Substitutions in a minibinder against a flavodoxin-like protein

The surface that the starting binder covered was a helical stretch rich in methionine and aromatic side chains, bordered by polar and charged groups and neighboring loops. It belonged to a flavodoxin-like domain-containing protein from Thermotogota, and the sequence used may represent one domain of it. All structures and binding effects here were computed, and none was tested by experiment.

Target sequence: MKTCILYAGKYGTTEHIAKMIQSKLGNDAVLINLTDQKKPDISAAERVVIGSGVYMGKARKEVRHFCKTRASELSSKRTALYLCCMENVEAEVEKYFQKAFPEAVLSKAIVHRRFPGALVRSQKEGWMTRAMFERMRQTNAERKEPVEQWVAAFVETITR

Starting binder sequence: SKKRDERYFAAFMPLFSAAVDLGMSQNKLLGLVDEFNKVIKSGSKKRFKKLMKKARKHVRELQ

In silico complex, binder last:
């Protein structure tokens, strides 16, 4: 089954998760970074995985825009969604998904799952804000969340 | 002032760290960050006291 794995961002957890998913799906899975390819051709794909990091409660604009403008095309495909964030409280994570993806996309997805992530730094944040964000990152790293097991379960779900 | 801001941060940061350690949601933590930044921009002691009261309440709810 031909799969497109769409994500936004570079040098981070979101890309790492995308590569893990690709590795488990095999040669029929293609990685597309929406930062580099804003209008990808997904017409040949039967399955689409869409992933983003979360910063200040928002998914990447590239992912939000893609899902909004391509929702009709996505409705004819098997879709699966993920967000990479430090937030691990289920109710709050669900709010992130509702803000990131149009209802039509979210409600039709086979699965949507949170994976561990890091807060993305703003170049203009002051030192006090940086200190608070760093404290949040340290606690997330200490959790030792079993990312590989969670990715394997996600891939098992989307492959039936 | 810079001295005032540092005093506010020194008082707030241990409480913020406790909130993080107790598993406060990222959404609520970011809300506390935003409120602290408003305190710094305004310099308002009243806003600072409200922030500290709110943060203490949230921490108590997690215990």
């Amino acid at each position: 089954m031909k799969t497109c794995i769409l994500y936004a961002g570079k040098y981070g957890t979101t890309e790492h998760i995308a590569k893990m998913i690709q590795s488990k799906l095999g040669n029929d899975a293609v990685l597309i970074n929406l930062t580099d390819q804003k209008k990808p051709d997904i017409s040949a794909a039967e399955r689409v995985v869409i992933g983003s990091g979360v910063y200040m409660g928002k998914a990447r604009k590239e992912v939000r825009h893609f899902c909004k403008t391509r929702a009709s095309e996505l409705s004819s495909k098997r879709t699966a969604l993920y967000l990479c964030c430090m937030e691990n409280v289920e109710a709050e994570v669900e709010k992130y998904f509702q803000k990131a993806f149009p209802e039509a996309v979210l409600s039709k997805a086979i699965v949507h799952r949170r994976f561990p992530g890091a807060l993305v730094r703003s170049q203009k944040e002051g030192w006090m804000t940086r200190a608070m964000f760093e404290r949040m990152r340290q606690t997330n790293a200490e959790r030792k969340e079993p990312v590989e097991q969670w990715v394997a379960a996600f891939v098992e779900t989307i492959t039936r | 002032s810079k001295k005032r801001d540092e005093r506010y941060f020194a008082a707030f940061m241990p409480l913020f760290s406790a909130a993080v350690d107790l598993g406060m949601s990222q959404n609520k933590l970011l809300g506390l960050v935003d409120e602290f930044n408003k305190v710094i921009k305004s310099g308002s002691k009243k806003r600072f006291k409200k922030l500290m009261k709110k943060a203490r309440k949230h921490v108590r709810e997690l215990q």

The binder had 63 residues in three helices. From the first helix, F9, F12, M13 and F16 gathered around target M132, while D21 formed a salt bridge with target R135. The second helix laid L30, V33 and F36 against the same hydrophobic patch and reached target E87 with Q26. Each mutant carried substitutions in the binder and was compared with the working design, the best one up to that point.

1. The mutant with N27Q, L29S and A55V was predicted to improve binding. Binder N27 had hydrogen-bonded to target E92, whereas Q27 bonded through its backbone to target E87. The smaller S29 still touched target M136, and position 55, in the third helix, stayed out of the interface. Binder D21 also gained a hydrogen bond to target T139. No single substitution could be credited, and all three entered the working design.

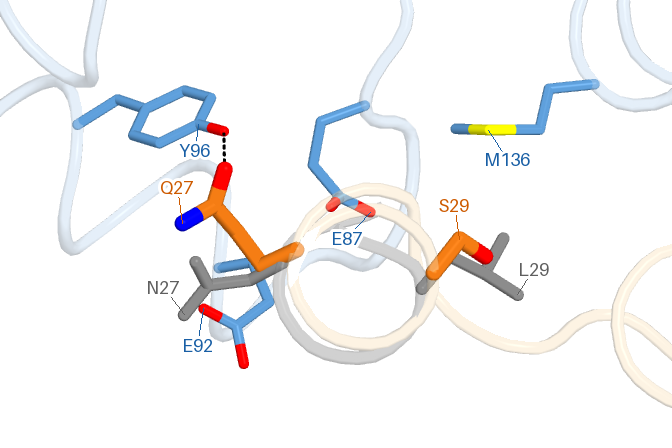
N27Q and L29S near target E87, E92 and M136, with old side chains in gray, new ones in orange and target residues in blue. Throughout, dashed lines are the polar contacts of just the one model drawn; some don't hold up in repeat predictions, and the text doesn't count them.

2. With Q26L, F36K and N37D, computed binding went down sharply. No reliable bound arrangement emerged. Binder Q26 had hydrogen-bonded with target E87, F36 had rested on target M128 and M132, and N37 had bonded to target T129. Removing a polar side chain while putting charge beside methionines could have hurt in several places at once.

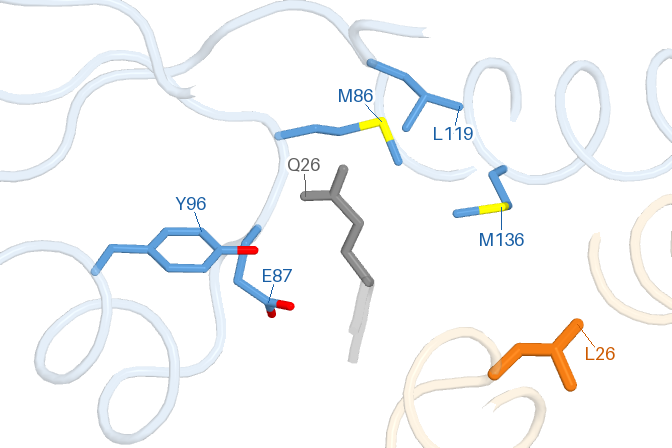
Q26L laid onto the earlier design's pose, near target M86, E87 and Y96.

3. Q26P alone weakened the modelled interaction. At the start of the second helix, proline still lay against target M86 and E87, but the glutamine's hydrogen bonds with E87 were gone, as was that of binder Q27. Proline has neither a backbone NH nor a polar side chain to offer, which probably mattered in this arrangement.

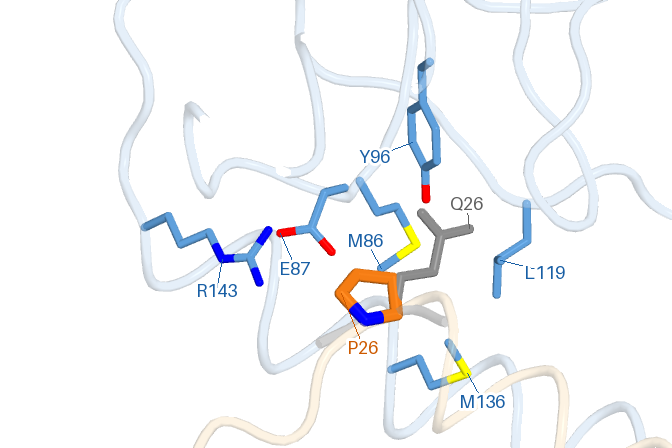
Q26P with target M86, E87, M136 and R143.

4. D21W was expected to hurt binding. The aspartate had paired with target R135 and hydrogen-bonded to target T139, while the tryptophan only grazed T139. Binder S17 picked up a hydrogen bond to R135, but that apparently did not make up for the lost charge pair.

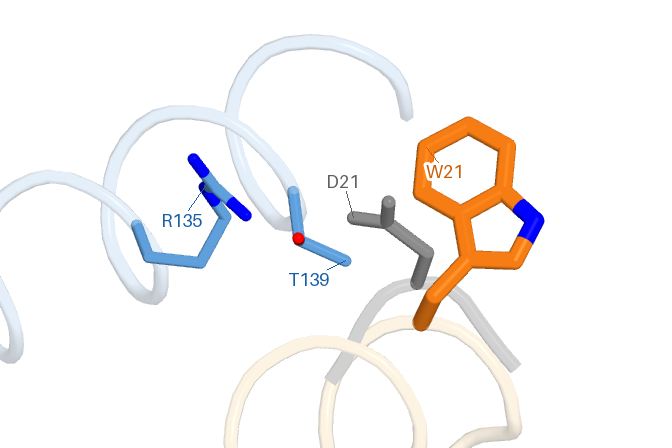
D21W beside target R135 and T139.

5. The calculation strongly disfavored M13E, G23Y and Q27N together. It found no convincing placement for the binder. M13 had sat on target M132, a poor neighbor for a carboxylate, and the loop residue G23, which had just brushed target V89, became bulky and less flexible. Position 27 returned to its starting asparagine. The separate costs remained unknown.

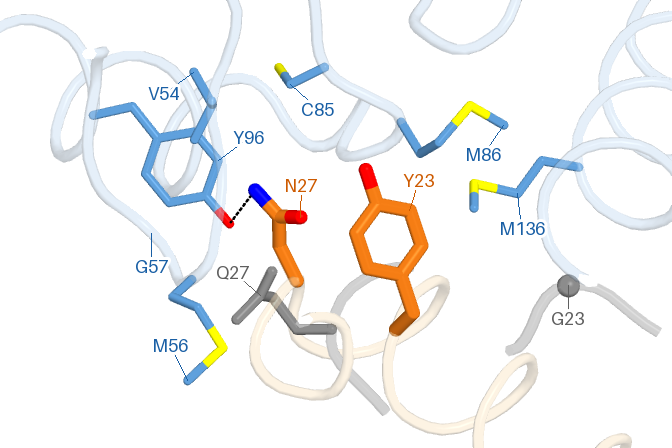
Q27N and G23Y, with target V54, M56, M86 and Y96.

6. F12R with D21R was predicted to impair binding severely. Again the complex could not be modelled with confidence. The first substitution put a charge where phenylalanine had covered target M132, and the second replaced the acidic partner of target R135 with another arginine. Either was a plausible cause.

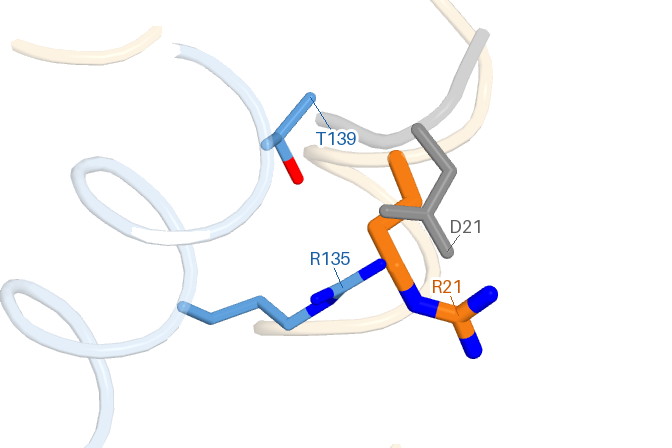
D21R laid onto the earlier design's pose, beside target R135 and T139.

7. Computed binding went down with D34W. Neither the aspartate nor the tryptophan made a lasting target contact from this spot on the second helix. Elsewhere, binder Q26 gained a hydrogen bond to the backbone of target M86, and binder S25 left target V89. These contacts did not explain the decline.

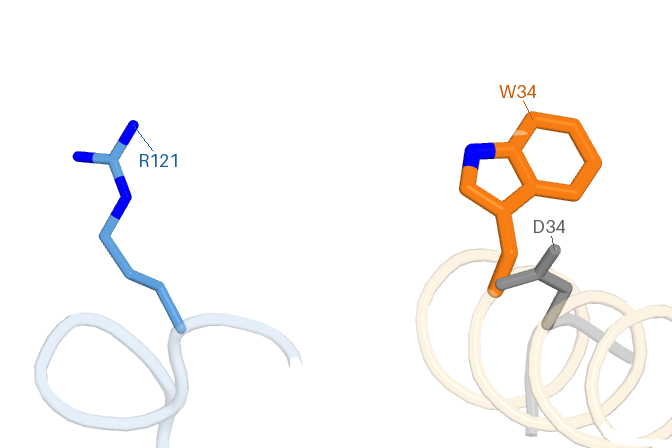
D34W near target R121.

8. For F9V with S17N, the modelled interaction got weaker. Binder F9 had spanned target W127, M128 and M132, but valine reached only M128. N17 lay against target R135 much as serine had. Lost aromatic coverage was a reasonable suspect, although contacts changed further away too: binder Q26 loosened its hold on target M86 and E87, and binder D34 found a salt bridge with target R121.

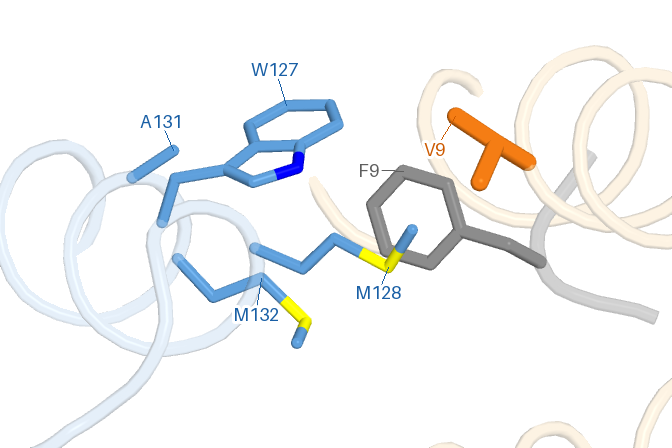
F9V against target W127, M128 and M132.

9. Y8K, V20I and Q26N were expected to hurt binding badly. Position 8 stayed clear of the target, and I20 added target R135 to the valine's contacts with M136 and T139. The shorter N26 gave up target E87 and bonded instead to target N140 and the backbone of M86, while binder D21 lost its bond to T139. With so much exchanged, the contacts offered no clear reason for so large a drop.

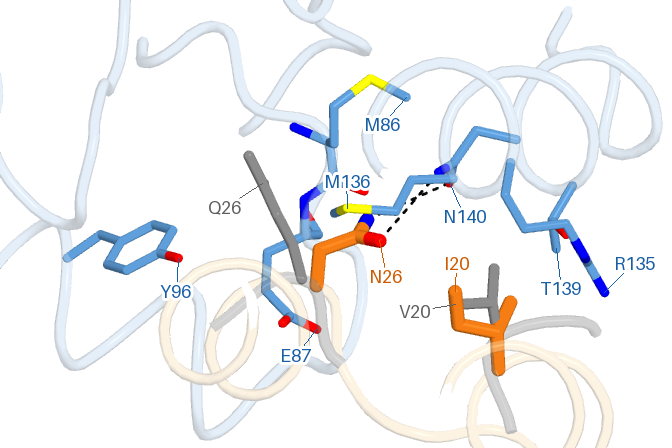
Q26N and V20I among target M86, E87, R135, M136, T139 and N140.

10. The combination of F9Y, S17R and L30N sent computed binding steeply down. Y9 kept target W127 and M128 but lost M132. R17 brought a positive charge close to target R135, and N30 scarcely reached target F133 and M136, against which leucine had nestled. Repulsion and poorer hydrophobic packing may both have contributed.

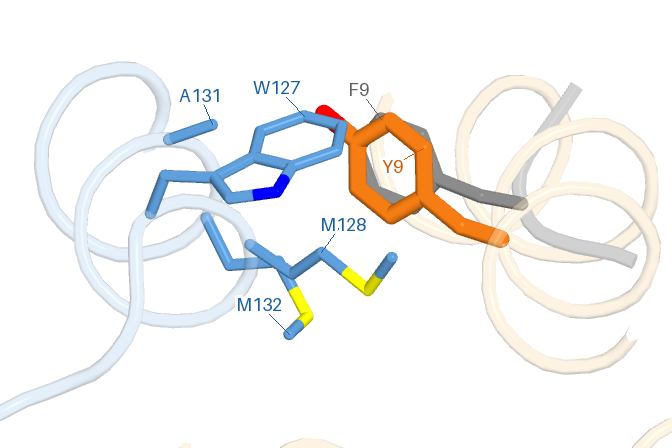
F9Y against target W127, M128 and M132.

11. F16Y with Q27Y was disfavored by the calculation. Binder F16 had touched target M132 and M136, whereas tyrosine kept only M132, perhaps because its hydroxyl suited that nonpolar surface poorly. Y27 leaned on target Y96, and the backbone hydrogen bond from position 27 to target E87 disappeared. Either loss could have mattered.

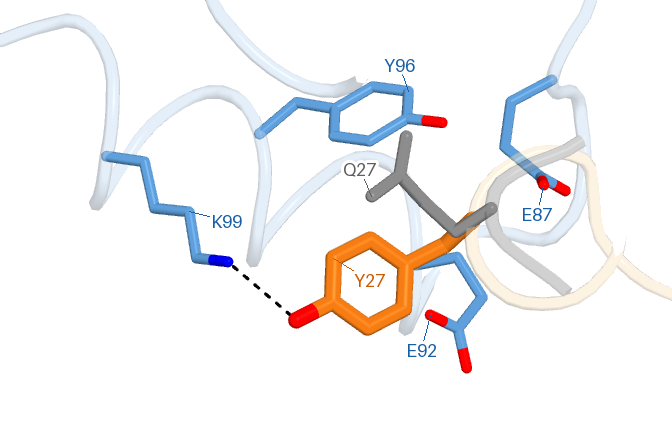
Q27Y near target E87, E92, Y96 and K99.

12. Q26K and V33P were predicted to impair binding. The binder shifted on the target. K26 touched target E87 without forming a salt bridge or keeping the glutamine's hydrogen bonds. P33 retained the valine's contacts with target M132 and F133 and added M136, but a proline in mid-helix breaks backbone hydrogen bonding and may have prompted the shift.

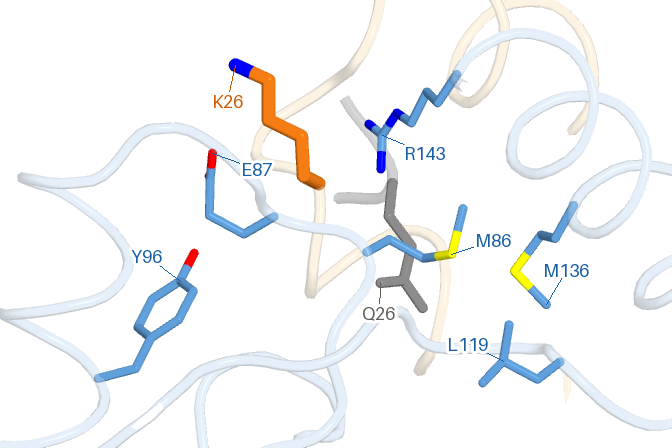
Q26K near target M86, E87 and R143.

13. The modelled interaction became much weaker with F16Y, Q26F and Q27L. No dependable complex was obtained. The binder's glutamines, which had hydrogen-bonded with target E87, both became hydrophobic, and the ring facing target M132 and M136 again acquired a hydroxyl. Losing polar anchoring at the start of the second helix was one possible explanation.

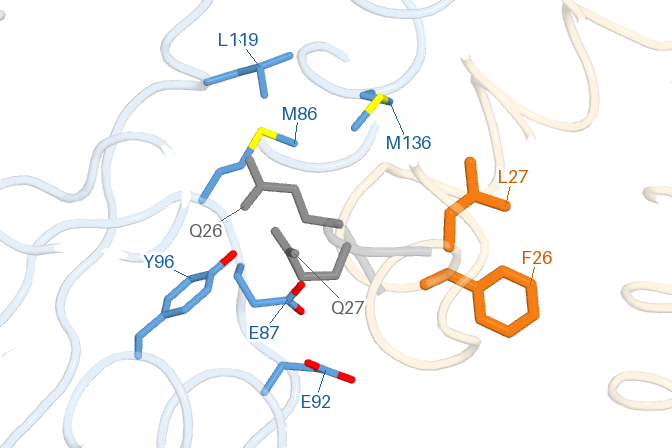
Q26F and Q27L laid onto the earlier design's pose, near target M86, E87, E92 and Y96.

14. G31D alone was predicted to improve binding. The glycine had made no stable contact, whereas aspartate lay against target M56 and hydrogen-bonded to its backbone. Binder Q27 gained bonds to the backbones of target V54 and M86. Binder Q26 now touched target N140 and was no longer bonded to E87, and binder D21 lost its bond to target T139. The new side chain seemed to fasten the second helix to the target's loops, and replacing glycine may also have steadied that helix. G31D joined the working design.

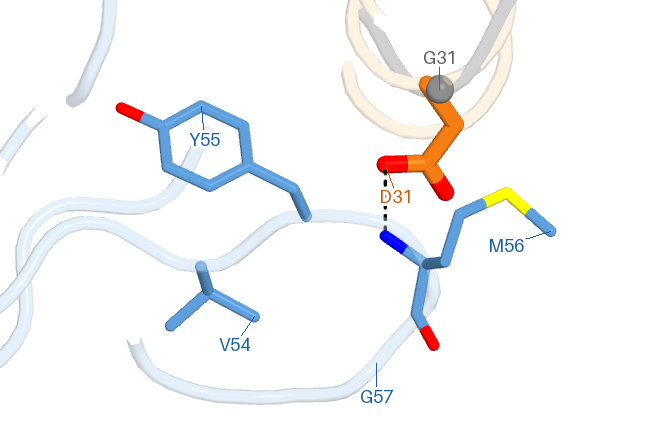
G31D beside target V54, Y55, M56 and G57, with the old binder laid onto the new pose.

15. With S25D and Q26P, computed binding went up. P26 kept the glutamine's contacts with target M86 and N140 and added R143. Binder S25 had been free of the target, and D25 sat near target E87, a like-charge pairing that could hardly explain the gain. Q26P had been disfavored in mutant 3, but by now the glutamine had no hydrogen bonds with E87 to lose. Proline also suits a helix's first turn, and a preceding aspartate can cap it. Those were inferences, and the pair was carried forward without either being credited alone.

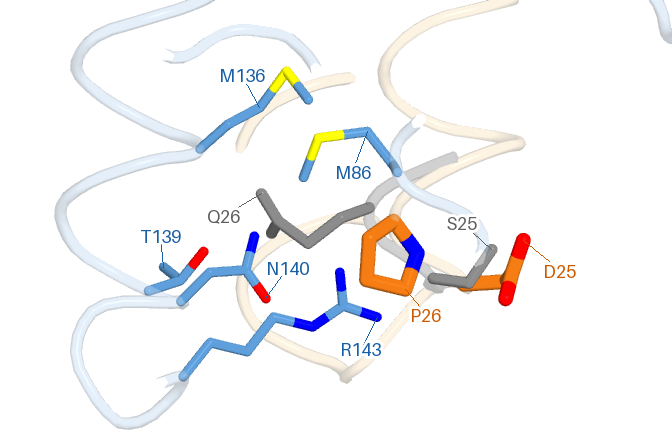
Q26P and S25D, with target M86, M136, N140 and R143.

16. S17D with D31V was strongly disfavored by the calculation. The binder found no well-defined position. Valine could not reproduce the side-chain hydrogen bond from binder D31 to the backbone of target M56, which fitted the lesson of mutant 14. An aspartate at 17, next to target R135, looked chemically reasonable, but its own effect could not be separated.

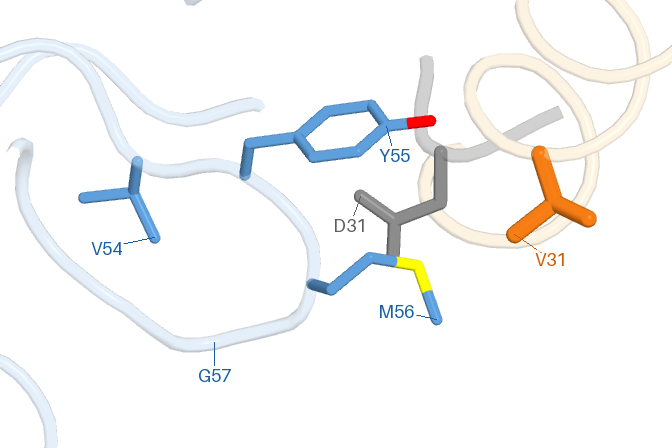
D31V beside target V54, Y55, M56 and G57.

17. E6I, F9L and D34E were expected to hurt binding considerably. Position 6 only skimmed target W127 and M128, before and after. Binder D34 by now formed a salt bridge with target K10 and a hydrogen bond with target Y11, and E34 preserved these while exchanging contact with target Y55 for M56. L9 lost target M132, as valine and tyrosine had, which made it a suspect, though these modest changes did not fully explain the size of the fall.

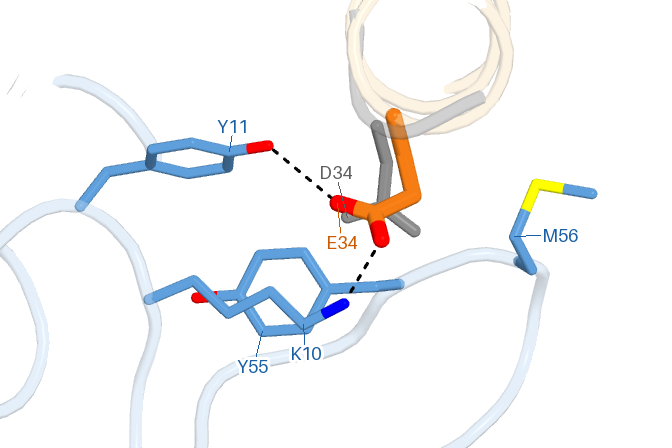
D34E among target K10, Y11, Y55 and M56.

18. R47K left computed binding essentially unchanged. This position in the third helix made no persistent target contact with either side chain, and the positive charge was conserved. The working design kept its arginine.

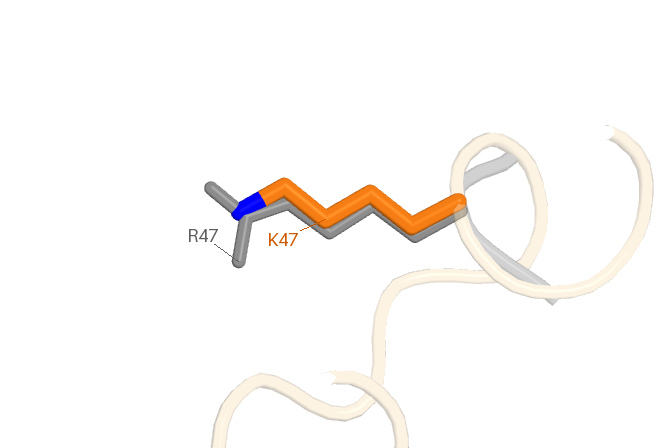
R47K, with no target residue close enough to be drawn.

The best design overall was mutant 15, which carried S25D, Q26P, N27Q, L29S, G31D and A55V. Its predicted binding was far better than that of the starting binder, and its interface was modelled with confidence.

Final binder sequence: SKKRDERYFAAFMPLFSAAVDLGMDPQKSLDLVDEFNKVIKSGSKKRFKKLMKKVRKHVRELQ

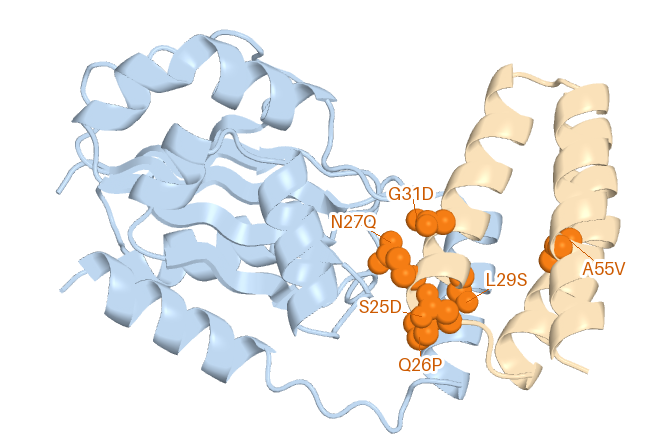
The whole final complex, with the target in pale blue, the binder in pale orange and side chains that differ from the start as orange spheres.

What the predictions favored against this target was a hydrophobic center with well-placed polar edges. Binder F9, F12, M13, F16, V20, L30, V33 and F36 covered the target surface running from W127 and M128 through M132 and F133 to M136. Phenylalanine appeared to suit position 9 because it reached target M132, although every replacement there came with other substitutions.

At one edge, the calculation favored an acid at binder 21, facing target R135. Along the target's loops, it favored an aspartate at binder 31, bonded to the backbone of M56. The final model also used binder Q27 to bond to the backbones of target V54, M86 and E87, binder D34 to engage target K10 and Y11, and binder N37 to reach target Y11 and T129. Proline at binder 26 was favored with D25 and D31 present, but disfavored earlier, when it displaced hydrogen bonds with target E87.

The predictions argued against charged or more polar groups in the hydrophobic center, positive charges facing target R135, proline in the middle of the second helix, and tryptophan at binder 21 or 34. Apart from the tryptophans, these warnings came from combined substitutions, so they applied more firmly to the overall pattern than to any one residue.